Q: The target is a response regulator from Flavobacteriaceae, possibly just one domain of it: MGKIAIIDDNLFFRKITFHLLKKTGVTEDNILMFENGKEAFEYIIKNIKNKNLLPELILLDLNMPIVTGWKFLSLFRIVNEKHNYNPQIYILTSSVDHKDISRAKSIHEVNGYLIKPIKTNDLNDLLKKSELKINVPE

The starting nanobody, numbered sequentially along its chain, is: QVQLVESGGGLVRPGGSLRLSCAASGSIPRFDDMGWYRQAPGKQRELVARIYDIITTEYADSVKGRFTISRDNAKNAVYLQMNSLKPEDTAVYYCNAHVDGDDLDEYWGQGTQVTVSS

The predicted pose of the binder on its target:
């Protein structure tokens, strides 16, 4: 069972995304929540040798204190290269700025750019593309 | 032109300590991480410790609790305090750093010898 990380400093959006993941059939034990990029990055580094603890899908906000989403992505390129850890990363943000969208498209590690709040259909499509094995009731 | 320059290697008895230093020269990019690798004769180069510019650290299991990595962002420098040294720590130690831009640029120092012997 793959883990999914929500990295967002906004409690409201973090809770909405969490509840929508549960509605799609993702069990609570497989959802990781982080308030900023530093907290998430520290978790990944601490657990880098135990892939079962690492997220296979990361939903990443851009505008966060301490470590921005952009800074997280920059540091993540080092982790990807040095540790052969290559999760699916989707930016999930309020920004509709074309510069942000263009920058995100230029980053190899980024698999998509979604506008908050995420909708159930978009989340279902994203989970299918990520090939995560989740317990979805028929 | 950026060059990484190591210092502080040498010969020490088991149980002793050494402090390695590495600093960038030339134009000073902000490194996203800096770290230390080591290579013993006949072995592959291995990570010893890495520190990211947000001060997150990682260590090889074999050195955890004995070695401490730190950095000085103002000097673009990284340090490795090595305590309780063992003969198995004998290796050439290399400084490493990355700058993330259009491409992920990697920099290596030329290495400094550490020898732990009776």
């Amino acid at each position: 069972m793959g883990k999914i990380a929500i990295i967002d400093d906004n409690l409201f959006f973090r809770k909405i995304t969490f509840h929508l993941l549960k509605k799609t059939g993702v069990t609570e034990d497989n959802i990781l929540m982080f308030e900023n990029g530093k907290e998430a990055f520290e978790y990944i580094i601490k657990n880098i040798k135990n892939k079962n603890l690492l997220p296979e899908l990361i939903l990443l906000d851009l505008n966060m204190p301490i470590v921005t989403g952009w800074k997280f992505l920059s540091l993540f390129r080092i982790v990807n290269e040095k540790h052969n850890y290559n999760p699916q990363i989707y930016i999930l943000t309020s920004s509709v700025d074309h510069k942000d969208i263009s920058r995100a498209k230029s980053i190899h590690e980024v698999n998509g750019y979604l506008i908050k709040p995420i909708k159930t259909n978009d989340l279902n499509d994203l989970l299918k593309k990520s090939e995560l094995k989740i317990n979805v009731p028929e | 032109q950026v060059q990484l320059v190591e210092s502080g290697g040498g010969l020490v008895r088991p149980g002793g300590s050494l402090r390695l230093s590495c600093a960038a020269s030339g134009s000073i990019p902000r490194f996203d991480d800096m770290g230390w690798y080591r290579q013993a004769p006949g072995k592959q180069r291995e990570l010893v410790a890495r520190i990211y510019d947000i001060i997150t650290t990682e260590y090889a299991d074999s050195v955890k609790g004995r070695f401490t990595i730190s950095r000085d962002n103002a000097k673009n420098a990284v340090y490795l305090q090595m305590n309780s040294l063992k003969p198995e720590d004998t290796a050439v130690y290399y400084c490493n750093a990355h700058v993330d831009g259009d491409d992920l640029d990697e920099y290596w120092g030329q290495g400094t010898q550490v020898t732990v012997s009776s």

A: All structures and changes in binding here are computed, and none is confirmed by measurement.

Q: The first design makes D32N and H98I in the nanobody. In CDR1, D32 forms a salt bridge with target K71, hydrogen-bonds to S74 and touches L75. In CDR3, H98 rests against target I78 and K82. What happens?

A: Predicted affinity decreases. N32 keeps only the S74 bond, I98 touches only I78, and binder I54 loses its backbone bond to target K38. Removing the charge that pairs with K71 may contribute.

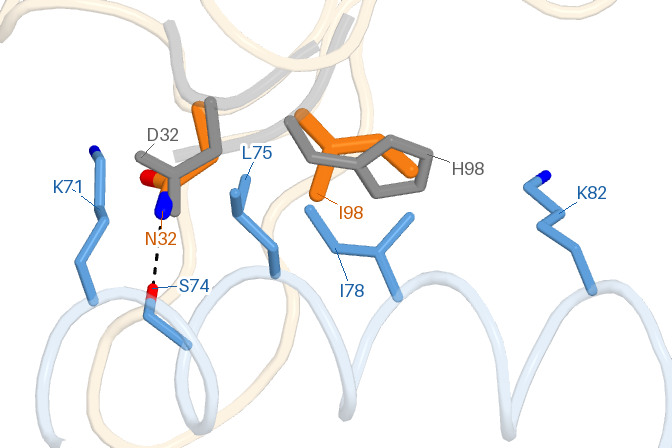
D32N and H98I near target K71, S74 and I78, with old side chains gray, new ones orange and target residues blue. Throughout, dashed lines are the polar contacts of just the one model drawn; only those that persist from model to model count as bonds in the text.

Q: Back on the starting design, what about I54Q and L104R? In CDR2, I54 contacts target F41, V67 and L75, and its backbone bonds to K38. In CDR3, L104 lies against target R77, I78 and E81.

A: The model scores this below the start. Q54 only grazes K38, while R104 touches S74 and R77, bringing two positive charges together. Both replacements probably sacrifice useful nonpolar contact.

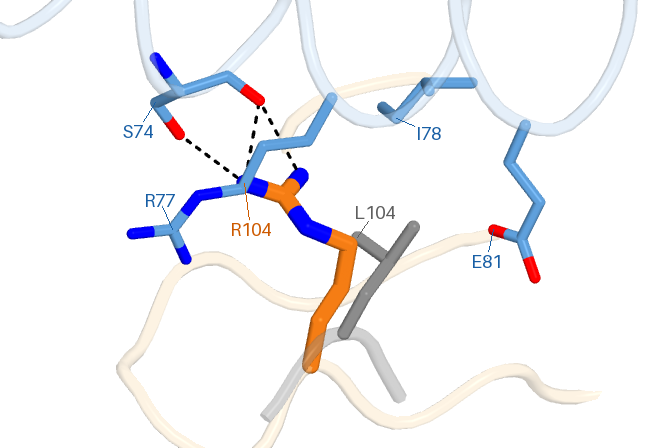
L104R beside target R77, I78 and E81.

Q: And I54M with D103G, where CDR3's D103 only brushes target R77?

A: The pair is predicted to weaken binding. M54 finds no stable contact, G103 stays peripheral, and binder G101 loses its backbone bond to R77. Being hydrophobic may not be enough at 54.

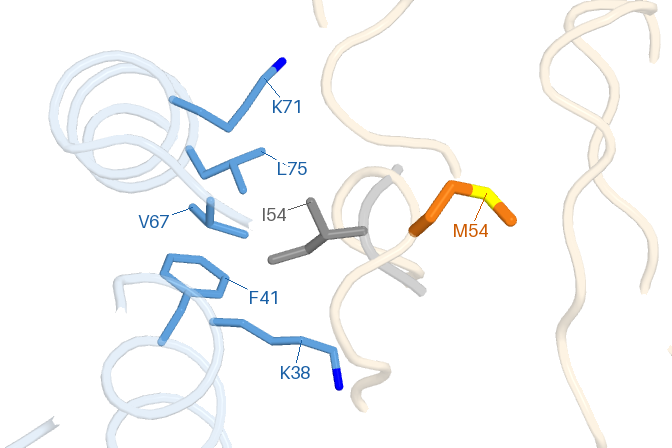
I54M near target F41, V67 and L75.

Q: What do R50L and H98N do? CDR2's R50 leans on target K82, as H98 does.

A: This design is far less likely to bind, by the model. It has no reliable placement on the target, so contacts cannot explain the loss.

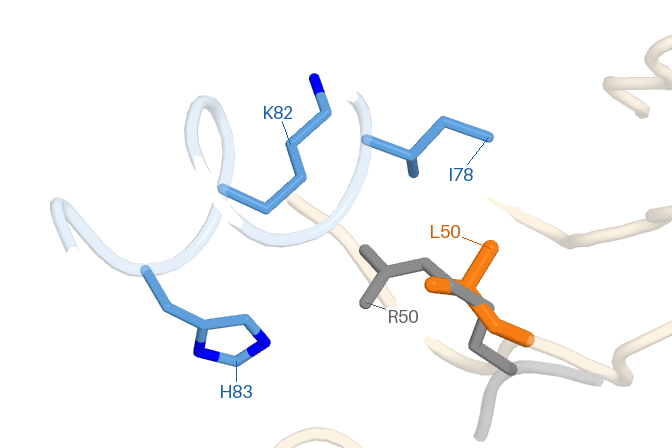
R50L near target I78, K82 and H83.

Q: Next come D32E, D33K, R50S and L104H. D32 pairs with target K71, CDR1's D33 touches I78, R50 touches K82, and L104 covers R77, I78 and E81.

A: Predicted affinity decreases sharply, and the binding arrangement becomes uncertain. K33 adds positive charge near a lysine-rich surface, which could hurt, but no one replacement can be blamed.

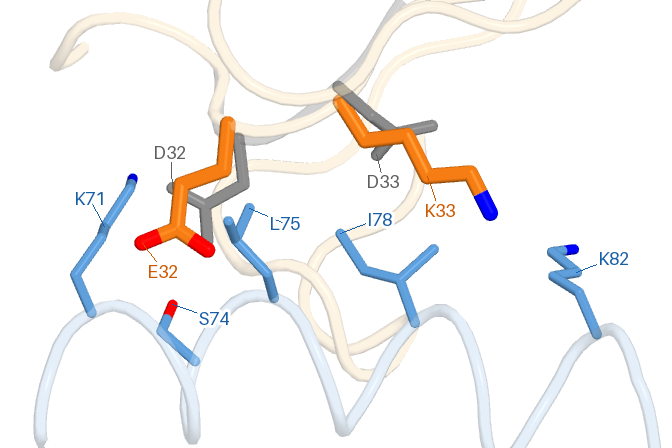
D32E and D33K near target K71, S74 and I78, overlaid on the earlier design's pose.

Q: How about Y52E and D53E in CDR2? Y52 sits against target F41, I45, L75 and I78, and D53 forms a salt bridge with K71.

A: The model scores it far below the start and cannot place it with confidence. Trading an aromatic ring for a carboxylate on that hydrophobic patch is a plausible cause, though the longer acid at 53 may matter too.

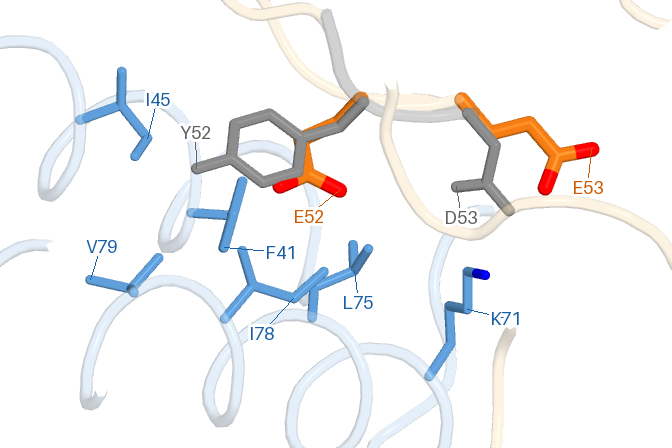
Y52E and D53E near target F41, I45, K71 and L75, laid onto the earlier pose.

Q: What follows from D103R and L104H, at the aspartate skimming target R77 and the leucine across R77, I78 and E81?

A: A large decrease in predicted affinity. R103 hardly meets R77, while H104 bonds to the S74 backbone and touches S74, R77 and I78. Binder D100 switches its salt bridge from R77 to K71. The loop seems to settle less favorably despite the new hydrogen bond.

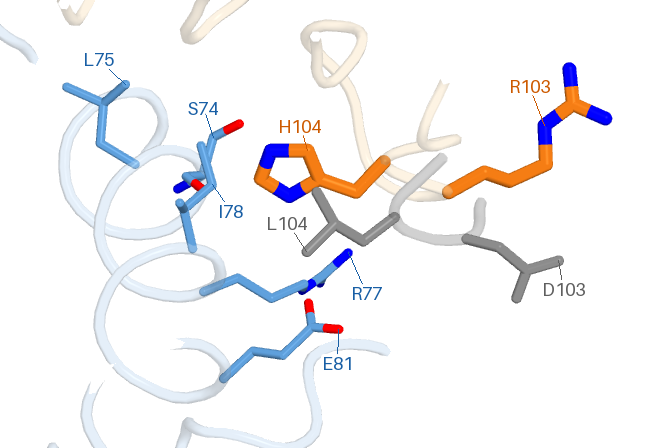
L104H and D103R near target S74, R77 and I78.

Q: Now I54L and E58Y. I54 lies on target F41, V67 and L75, while E58, also in CDR2, touches I45 and hydrogen-bonds to H83.

A: These are predicted to weaken binding greatly, leaving no trustworthy pose. Leucine's different branching or the loss of E58's hydrogen bond could be responsible.

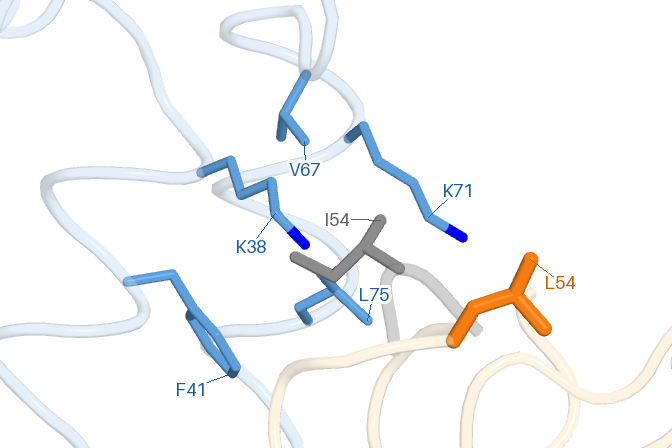
I54L near target F41, V67 and L75, superimposed on the earlier pose.

Q: What about D32I, T56N, H98D and D100R? D32 pairs with target K71, and CDR2's T56 touches F41, E42 and I45. H98 meets I78 and K82, while CDR3's D100 bonds to S74 and pairs with R77.

A: By the model, binding is much less likely, and no dependable structure emerges. Removing two salt-bridging acids and putting arginine near R77 may both be costly.

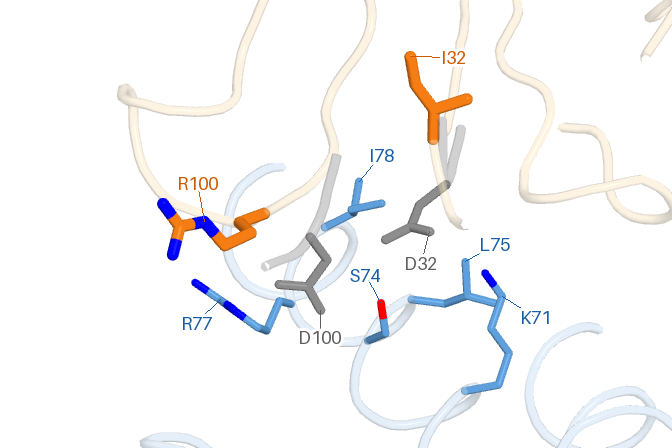
D100R and D32I near target K71, S74 and R77, shown on the earlier pose.

Q: Suppose H98I comes with D100A, changing the histidine on target I78 and K82 and the aspartate holding S74 and R77?

A: Predicted affinity decreases steeply, with the pose unresolved. Alanine's side chain cannot hydrogen-bond, which may matter beside S74, although its effect is not isolated.

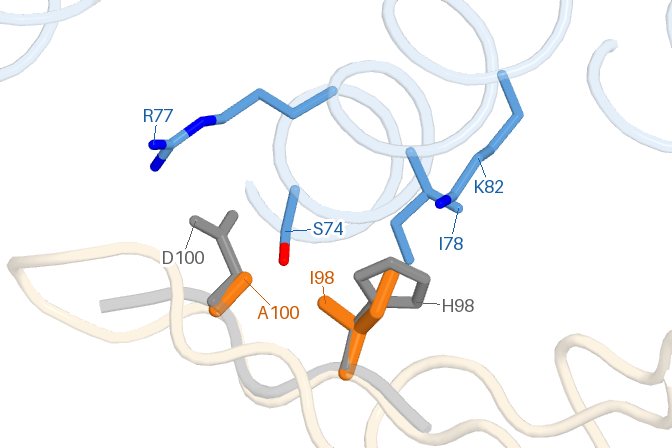
D100A and H98I near target S74, R77 and I78, overlaid on the earlier pose.

Q: And D53G with L104V? D53 pairs with target K71, and L104 spans R77, I78 and E81.

A: This scores far below the start, and the model is unsure where it sits. Glycine cannot make the salt bridge, and valine may be too short for leucine's contacts.

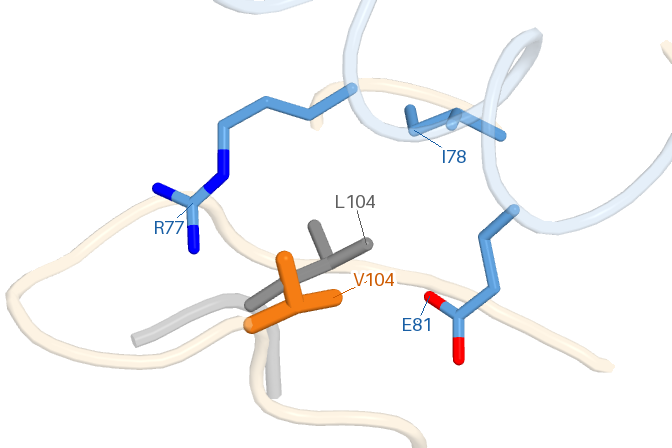
L104V near target R77, I78 and E81, placed on the earlier pose.

Q: What of D33A and D100N? D33 rests on target I78, and D100 bonds to S74 and forms a salt bridge with R77.

A: Predicted affinity increases, making this the best design so far. A33 only grazes I78. N100 hydrogen-bonds to R77 and to both the side chain and backbone of S74. A neutral polar group may suit this spot, and removing an acid beside nonpolar I78 may also help.

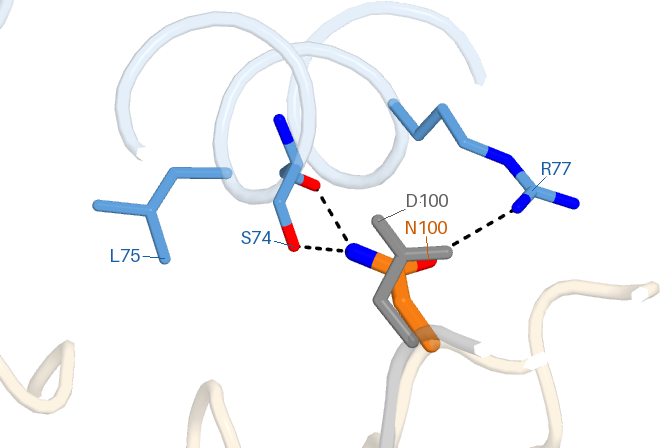
D100N beside target S74, L75 and R77.

Q: Building on that, what do N100S and G101D do? N100 bonds to target S74 and R77, and G101 reaches R77 through its backbone.

A: They are predicted to strengthen binding, and both carry forward. S100 keeps the bond to the S74 backbone and touches S74 and I78, while D101 retains the backbone bond to R77. Serine may fit more snugly, and the acid may complement R77, though no salt bridge appears.

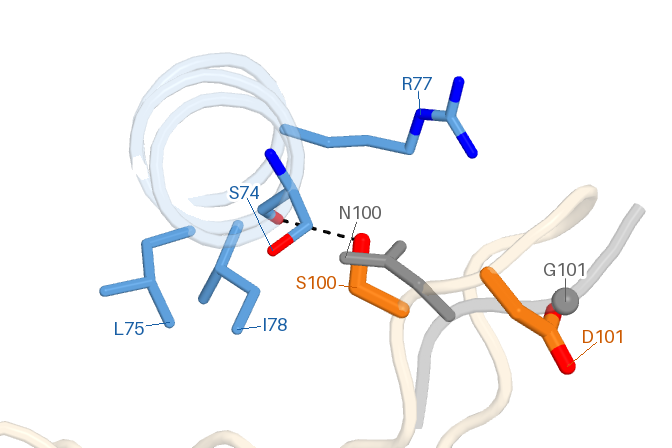
N100S and G101D near target S74, R77 and I78.

Q: That design now receives F31L, T56I, H98I and D105I. T56 touches target F41, E42 and I45, and H98 now touches only I78. F31 in CDR1 and D105 in CDR3 make no lasting contact.

A: The model scores it above the best design so far, so all four stay. I56 keeps threonine's contacts and adds K38, I98 remains on I78, and L31 and I105 stay off the target. More nonpolar surface against F41 and I45 is a plausible gain, but the credit cannot be divided. H98I also appears in two losing designs, so its own value is unclear.

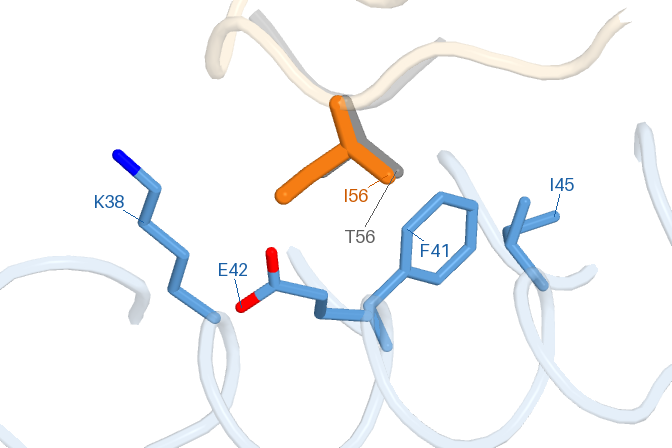
T56I against target K38, F41, E42 and I45.

Q: From there, what about R30Y, I54V, S100D and D103F? CDR1's R30 sits near the like-charged target K71, and I54 contacts K38, F41, V67 and L75. S100 bonds to S74 and touches I78, while D103 skims R77.

A: By the model, this is less likely to bind. Y30 and F103 make only glancing contact, and V54 makes none consistently. D100 regains the R77 salt bridge but gives up S74, and binder D32 and D53 both lose their bridges to K71. Those losses probably outweigh the one restored pair.

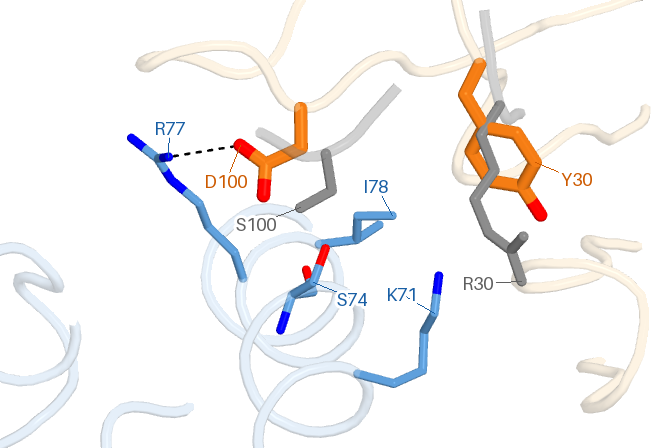
S100D and R30Y near target K71, S74 and R77.

Q: What happens with R30Q and L104E on the best design so far? R30 is near target K71, and L104 lies across R77, I78 and E81.

A: Predicted affinity decreases greatly. Q30 scarcely reaches K71, and E104 leaves R77 and I78 to sit against negatively charged E81. That repulsion and the lost nonpolar contact likely exceed any relief at 30.

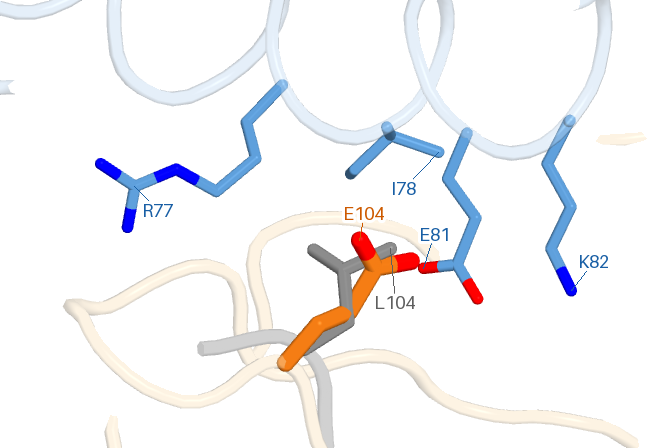
L104E near target R77, I78 and E81.

Q: Which design is best overall?

A: The one carrying F31L, D33A, T56I, H98I, D100S, G101D and D105I. It scores far above the start, with a confidently predicted interface: QVQLVESGGGLVRPGGSLRLSCAASGSIPRLDAMGWYRQAPGKQRELVARIYDIIITEYADSVKGRFTISRDNAKNAVYLQMNSLKPEDTAVYYCNAIVSDDDLIEYWGQGTQVTVSS

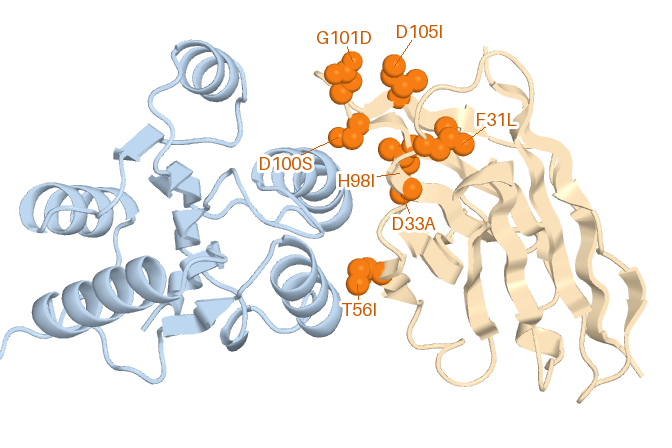
The final complex, with the target pale blue, the binder pale orange and side chains differing from the start as orange spheres.

Q: What does this target want from a binder?

A: The predictions favor nonpolar cover on its helical face: binder Y52, I54 and I56 over target F41, I45, V67 and L75, with Y52, I98 and L104 around I78. Shape appears important, since every design replacing I54 or L104 fares worse, though always with other replacements present.

Around that core, they favor keeping binder acids opposite target lysines: D32 and D53 at K71, framework D61 at K49, and E106 at K82. Binder E58 bonds to target H83. At binder position 100, a small neutral hydrogen-bonding side chain appears to suit target S74, while the backbones of 101 and 102 hold R77.

The predictions argue against putting charge on the hydrophobic patch, adding arginine beside target R77 or an acid beside E81, and giving up the salt bridges to K71.